# A nanobody interface on Bradyrhizobium Bsl3606

The surface of Bradyrhizobium Bsl3606 covered by this nanobody combined helices, loops and a piece of strand, with hydrophobic side chains alongside charged ones. The sequence used may represent only one domain of the protein.

Target sequence: MQNMARNRFEKVSEVQPDAITLLLKRDNDGASGSIVLPAAASRGRLTTDQISAQLPAQDAFRGAIRLANDVKLALVVCDPDGVWKSEWGDLYQPID

Starting nanobody: QVQLQESGGGLVQAGGSLRLSCAASGNISSINREGWYRQAPGKERELVASISSSGFTLYADSVKGRFTISRDNAKNTVYLQMNSLKPEDTAVYYCAASLRTGGSWSSYLNANFDYWGQGTQVTVSS

Computed backbone of the complex, before any changes:
């Protein structure tokens, strides 16, 4: 049970080896995303990176949150097309 | 409790297509992974395809490129689209679901399926 008021997520420019990356994109069919679980972040549990199917953006975000909570990894967001919605939480860039 | 109901099975000629559906009901918020298994007479039950709540899929080698698993979260339904069917695909197909155990890699890595449907027959004739 958590008492946090709003979640904050780091914005990144590419997939990260030490975190789950939510890759968001916009195309002709609308906003979508996929989830990357890198083998390097698994502490030897995985031999290959795992990449989800492309999902509607809301489903991808919800799935990424569930995965991050289950495996206790940070969730970072790659959003070159500006898909992110403020109701999902705050998206910030790290200092320097 | 989770209830799973398969539909869409039947008789089809080789080269044909079928789409199986698995509707989930009951306490579905705890489902972590859903999948399809099949069992032909005299053979052990084998995984055909599975999909996690986060959209990660797994396919048996024998069906890759021919079968596609998908999920419609609004309908709580998982589909198995089966194309280019062969007589060796003949089997009873079972929908299965695993529950989220929470907060662990075992919830992601392993899928011990807790709930099973009654099965739907798929028969592929030559």
């Amino acid at each position: 049970m958590q008492n946090m008021a709003r979640n904050r997520f780091e914005k990144v420019s590419e997939v990260q080896p030490d975190a789950i990356t939510l890759l968001l994109k916009r195309d002709n069919d609308g906003a979508s995303g996929s989830i990357v679980l890198p083998a390097a972040a698994s502490r030897g549990r995985l031999t290959t990176d795992q990449i989800s199917a492309q999902l509607p953006a809301q489903d991808a975000f919800r799935g990424a949150i569930r995965l991050a909570n289950d495996v206790k990894l940070a969730l970072v967001v790659c959003d070159p097309d500006g898909v992110w919605k403020s109701e999902w939480g705050d998206l910030y860039q790290p200092i320097d | 409790q989770v209830q799973l109901q398969e539909s869409g099975g039947g008789l089809v000629q080789a080269g044909g297509s079928l789409r199986l559906s698995c509707a989930a009901s009951g306490n579905i918020s705890s489902i972590n992974r859903e999948g399809w298994y099949r069992q032909a007479p005299g053979k052990e039950r084998e995984l055909v395809a599975s999909i996690s709540s986060s959209g990660f899929t797994l396919y048996a080698d024998s069906v890759k490129g021919r079968f596609t698993i998908s999920r419609d979260n609004a309908k709580n339904t998982v589909y198995l689209q089966m194309n280019s069917l062969k007589p060796e695909d003949t089997a009873v197909y079972y929908c299965a679901a695993s529950l989220r155990t929470g907060g662990s890699w075992s919830s992601y890595l392993n899928a011990n399926f807790d709930y099973w449907g009654q099965g739907t027959q798929v028969t592929v004739s030559s």

All structures were computed, and every change in binding reflects a model's assessment of the predicted interface rather than a measurement. Residues were numbered sequentially along each chain, not by an antibody convention. Mutations were always in the binder, and each variant was built from and compared with the current lead, initially the starting nanobody.

## CDR3 and the target's helices

The variant with arginine in place of Gly103 and tyrosine in place of Trp105 was a poorer predicted binder. Gly103 had only grazed the target, whereas Trp105 had rested against target Leu37, Ser42, Arg45, Leu46 and Val71 and hydrogen-bonded to the Val71 backbone. A smaller ring may have covered this patch less well, but the variant could not be placed reliably.

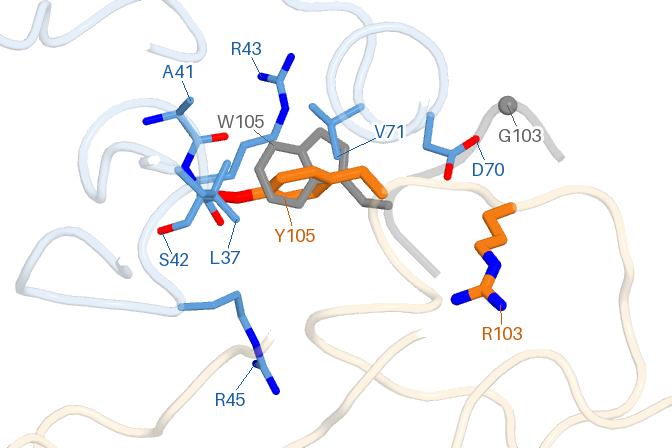
Tyrosine in place of Trp105 and arginine in place of Gly103 near target Leu37, Arg45, Asp70 and Val71, with old side chains gray, new ones orange and target residues blue. Dashes in these pictures mark polar contacts in a single prediction; only those that persist from model to model count as bonds in the text.

With threonine in place of Arg100 and tyrosine in place of Leu109, the predicted effect was negative. Arg100 had formed a salt bridge with target Asp70 while lying against the like-charged Arg66, and Leu109 had touched target Arg45. Threonine cannot form that bridge, although the uncertain pose left the cause unresolved.

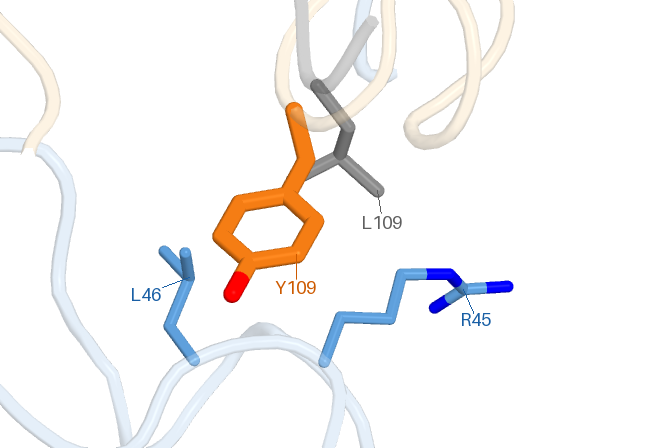
Tyrosine in place of Leu109, beside target Arg45 and Leu46.

## CDR1, CDR2 and the backbone contacts

A variant carrying lysine in place of Asn32 and histidine in place of Gly55 was predicted to bind worse. Asn32 had made no lasting contact, while Gly55 had shared a backbone hydrogen bond with target Ala53. Histidine might have crowded that close approach, but no dependable pose emerged.

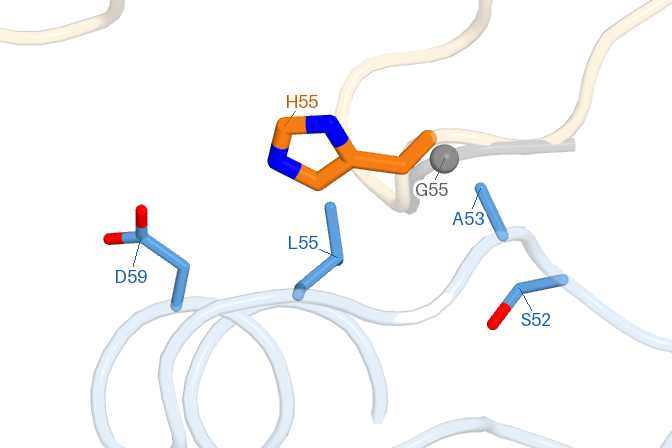
Histidine in place of Gly55, overlaid on the earlier pose near target Ser52, Ala53 and Leu55.

Combining arginine in place of Ser29, proline in place of Asn32, threonine in place of Ser54 and leucine in place of Ser104 gave a poorer predicted binder. Ser29 had brushed target Arg66, and Ser54 and Ser104 had hydrogen-bonded to the backbones of target Gly63 and Asp70, respectively. With the new arrangement uncertain, no single mutation could be blamed.

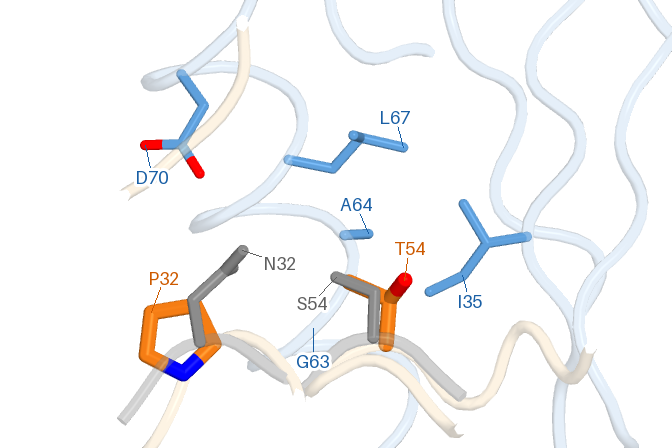
Threonine in place of Ser54 and proline in place of Asn32, overlaid on the earlier pose near target Ile35, Gly63, Leu67 and Asp70.

The predicted effect of alanine in place of Gly55 with glycine in place of Ser104 was positive, and this variant became the current lead. Both positions kept their backbone hydrogen bonds. Ala55 also reached target Leu55, and binder Phe56 gained contact with target Leu37. The added methyl group plausibly extended hydrophobic packing, though its contribution was not isolated.

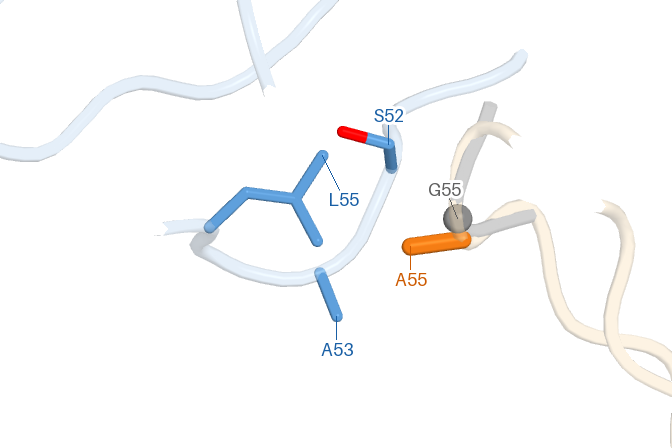
Alanine in place of Gly55, beside target Ser52, Ala53 and Leu55.

Methionine in place of both Glu34 and Thr57, tyrosine in place of Ser53 and arginine in place of Thr101 together made a better predicted binder, and all were carried forward. Where serine had only skimmed target Arg66, Tyr53 lay against it and Gly63; aromatic rings often stack well on arginine. Binder Met57 and Ala55 gained packing with target Ala53, and the backbone of binder Ile31 hydrogen-bonded to target Arg66. Positions 34 and 101 made no persistent contact before or after.

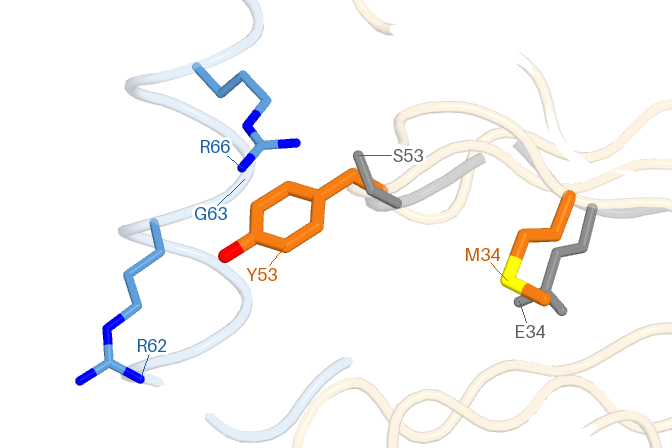
Tyrosine in place of Ser53 and methionine in place of Glu34, with target Arg62, Gly63 and Arg66.

## The aromatic side chains and their neighbors

Serine in place of Tyr53 with leucine in place of Trp105 was predicted to bind far worse. Ser53 scarcely reached target Arg66. Leu105 kept target Leu37, Ser42 and Val71 and added Ala41, but lost Arg45 and Leu46. Removing both broad rings probably left too little surface buried.

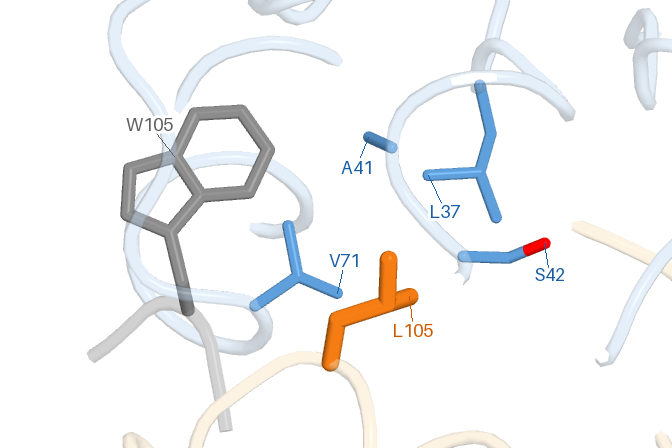
Leucine in place of Trp105 near target Leu37, Ala41, Ser42 and Val71, with the old binder overlaid on the new pose.

Leucine in place of both Phe56 and Gly103 had a strongly negative predicted effect. Phe56 had filled a site formed by target Ile35, Leu37, Gln50, Ile51, Ser52 and Leu67, while Gly103 had lightly touched Asp70. Leucine may have fitted either position poorly, but the model found no convincing pose.

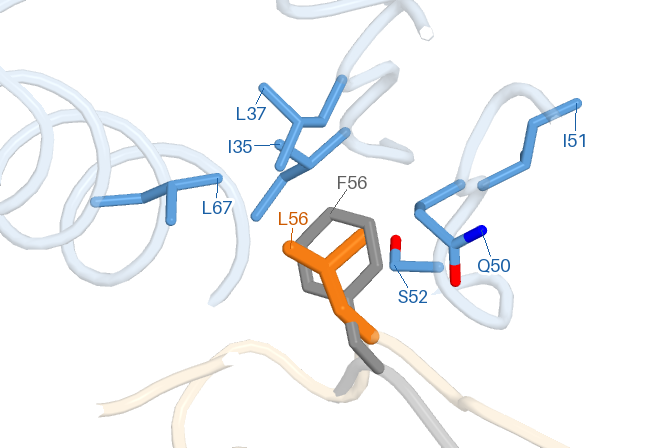
Leucine in place of Phe56, among target Ile35, Leu37, Gln50, Ile51, Ser52 and Leu67.

Valine in place of Ser54, alone, gave a much poorer predicted binder. Valine touched target Ile35, Gly63 and Leu67 but could not keep serine's hydrogen bond to the Gly63 backbone. Binder Tyr53 lost Gly63, and the bond from binder Ile31 to target Arg66 disappeared. New hydrogen bonds from binder Ser29 and Tyr53 evidently did not compensate.

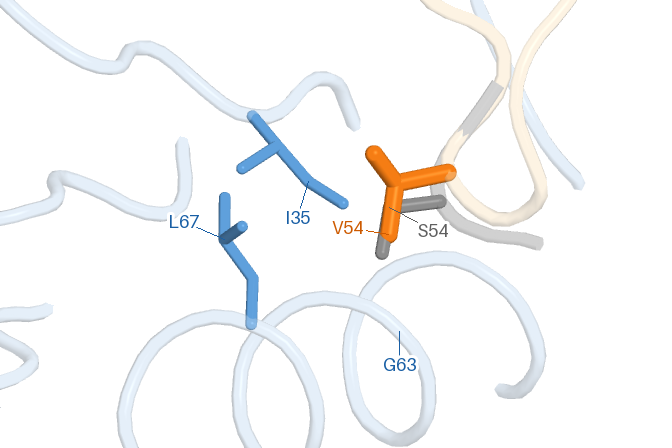
Valine in place of Ser54, beside target Ile35, Gly63 and Leu67.

A variant with asparagine in place of Tyr53, leucine in place of Ser54, aspartate in place of Phe56 and histidine in place of Arg100 was predicted to bind much worse. It lacked the side chains that had met target Gly63, Arg66, Asp70 and the Ile35 site. Burying aspartate in that largely hydrophobic site would be costly, although the pose was too uncertain to interpret.

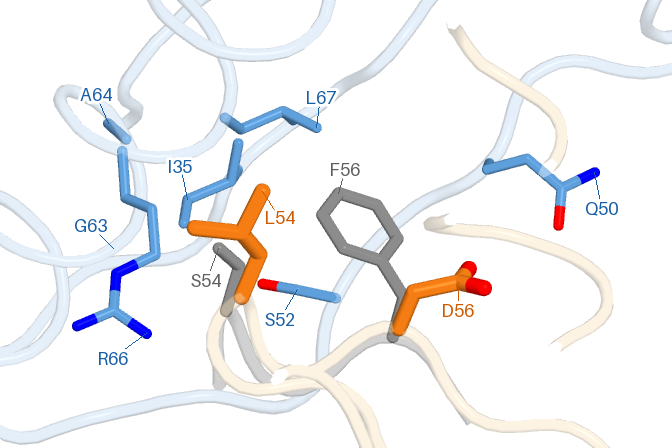
Leucine in place of Ser54 and aspartate in place of Phe56, overlaid on the earlier pose near target Ile35, Gln50, Gly63 and Leu67.

The predicted effect of lysine in place of Tyr53 was strongly negative. The ring's contacts with target Gly63 and Arg66 gave way to a positive charge near Arg66, which also lost its contacts with binder Ile31 and its packing with Arg100. Both repulsion and lost packing probably contributed.

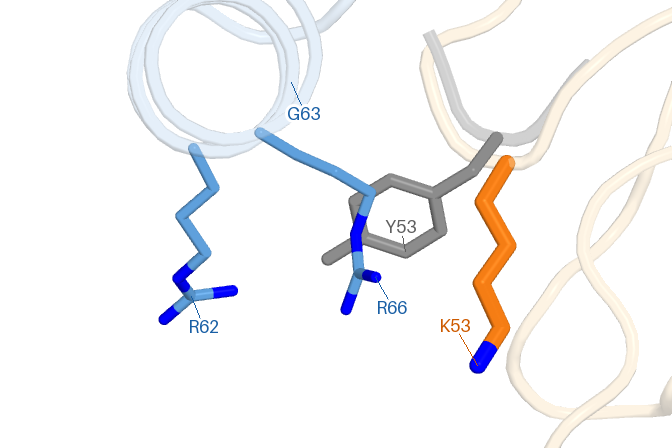
Lysine in place of Tyr53, near target Arg62, Gly63 and Arg66.

## The CDR2 flank and the target loop around Gln50

Threonine in place of binder Ser52 produced a better predicted binder, which became the current lead. Neither residue steadily touched the target. Binder Tyr108 gained a hydrogen bond to target Gln50, while Trp105 lost its bond to target Val71 and Ala55 its packing against target Ala53. These contacts did not clearly explain the gain, which may have arisen from loop shape.

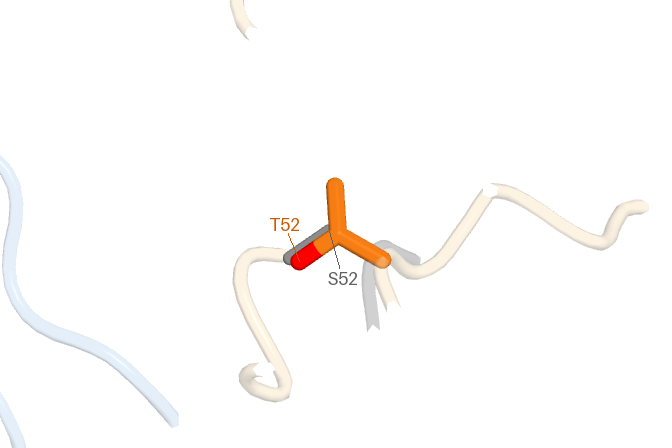
Threonine in place of binder Ser52, with no target residue close enough to be drawn.

Aspartate in place of Gly104 with glutamine in place of Tyr108 left predicted binding about unchanged, and neither was kept. Asp104 retained the backbone hydrogen bond to target Asp70. Gln108 exchanged tyrosine's contacts with target Leu37 and Gln50 for Leu67, while binder Gly103 gained a backbone bond to Asp70. Gains and losses may have balanced.

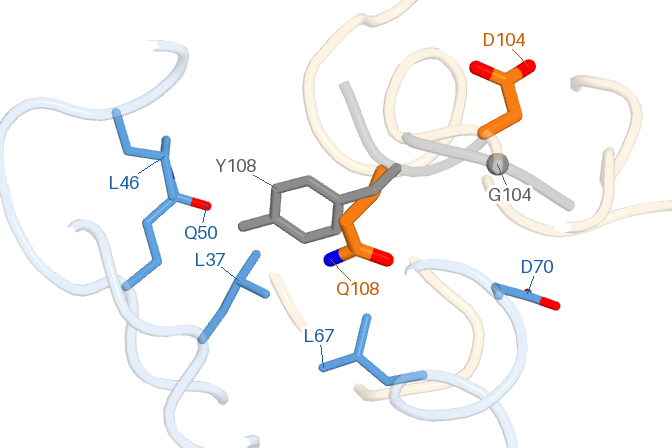
Glutamine in place of Tyr108 and aspartate in place of Gly104, near target Leu37, Gln50, Leu67 and Asp70.

## CDR2 and the surface around target Ile35

With tyrosine in place of Phe56, the nanobody was predicted to bind far worse. The ring kept most of its neighbors and added a hydrogen bond to the backbone of target Ile35, but lost Leu37. Burying the hydroxyl, or shifting the ring to fit it, may have cost more than the bond returned.

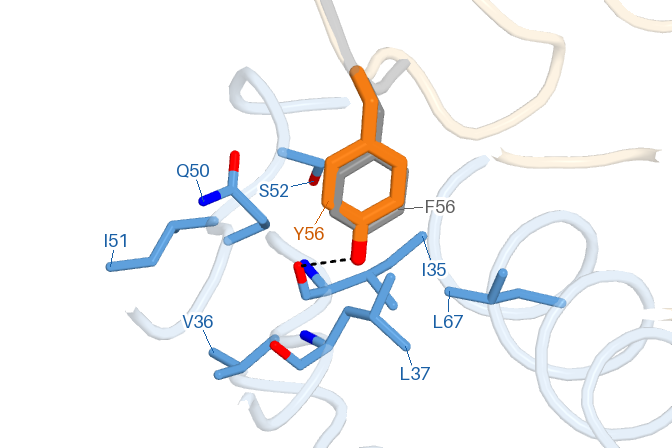
Tyrosine in place of Phe56, among target Ile35, Val36, Leu37, Gln50 and Leu67.

Valine in place of both Ser54 and Leu109 had a negative predicted effect. Val54 touched target Ile35 and Gly63 without serine's hydrogen bond, and Val109 contacted target Leu46 instead of Arg45. Binder Tyr108 moved from target Leu37 and Gln50 to Asp70. The missing serine hydroxyl was again a plausible cause.

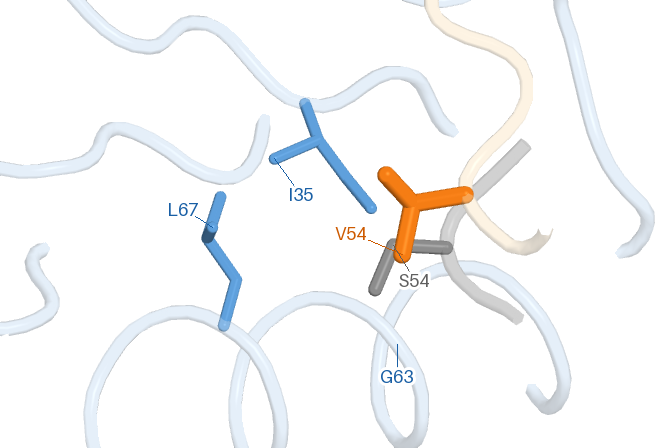
Valine in place of Ser54, next to target Ile35 and Gly63.

Valine in place of Ser54, now alone in the Thr52 background, yielded a far poorer predicted binder. It contacted target Ile35, Gly63 and Leu67, while binder Phe56 lost Ile35. As in every Val54 variant, the hydrogen bonds to target Gly63 and from binder Ile31 to target Arg66 were absent, suggesting that extra hydrophobic contact could not replace them.

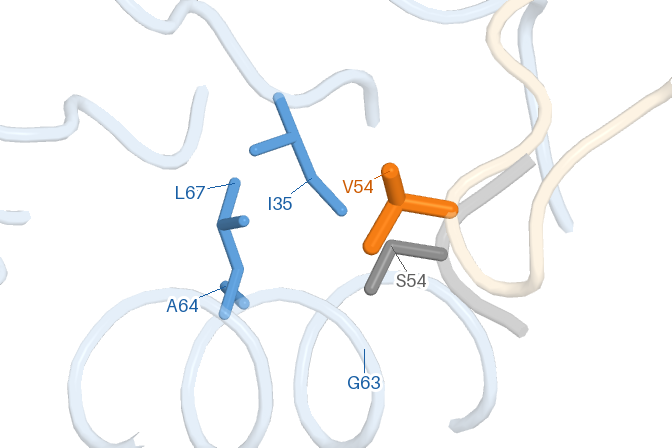
Valine in place of Ser54, with target Ile35, Gly63, Ala64 and Leu67.

## What the target wants from a binder

The best design carried Met34, Thr52, Tyr53, Ala55, Met57, Arg101 and Gly104. It was predicted to bind far better than the starting nanobody, with moderate confidence in the modelled interface.

Final nanobody: QVQLQESGGGLVQAGGSLRLSCAASGNISSINRMGWYRQAPGKERELVASITYSAFMLYADSVKGRFTISRDNAKNTVYLQMNSLKPEDTAVYYCAASLRRGGGWSSYLNANFDYWGQGTQVTVSS

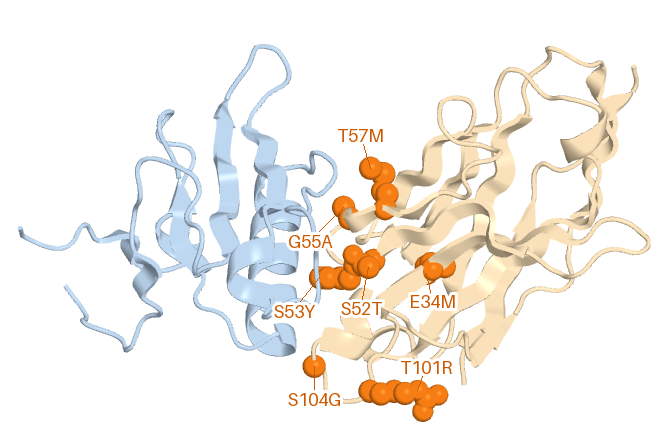
The final complex, with the target pale blue, the binder pale orange and side chains differing from the start shown as orange spheres.

The predictions most clearly favored three CDR2 side chains: phenylalanine at 56 in the hydrophobic site around target Ile35 and Leu37, a small hydrogen-bonding serine at 54 against target Gly63, and tyrosine at 53 against target Arg66. Threonine at 52 helped, apparently indirectly.

Evidence from combined mutations was less specific. It favored a small alanine at 55 and methionine at 57 beside target Ala53, a broad tryptophan at 105 across target Leu37, Arg45, Leu46 and Val71, and arginine at 100 paired with target Asp70. Position 104 bonded through its backbone and, like 108, tolerated some change.

The predictions argued against a hydroxyl on ring 56, valine at 54 and positive charge at 53, and more tentatively against large side chains at 55 or 103 and smaller ones at 105.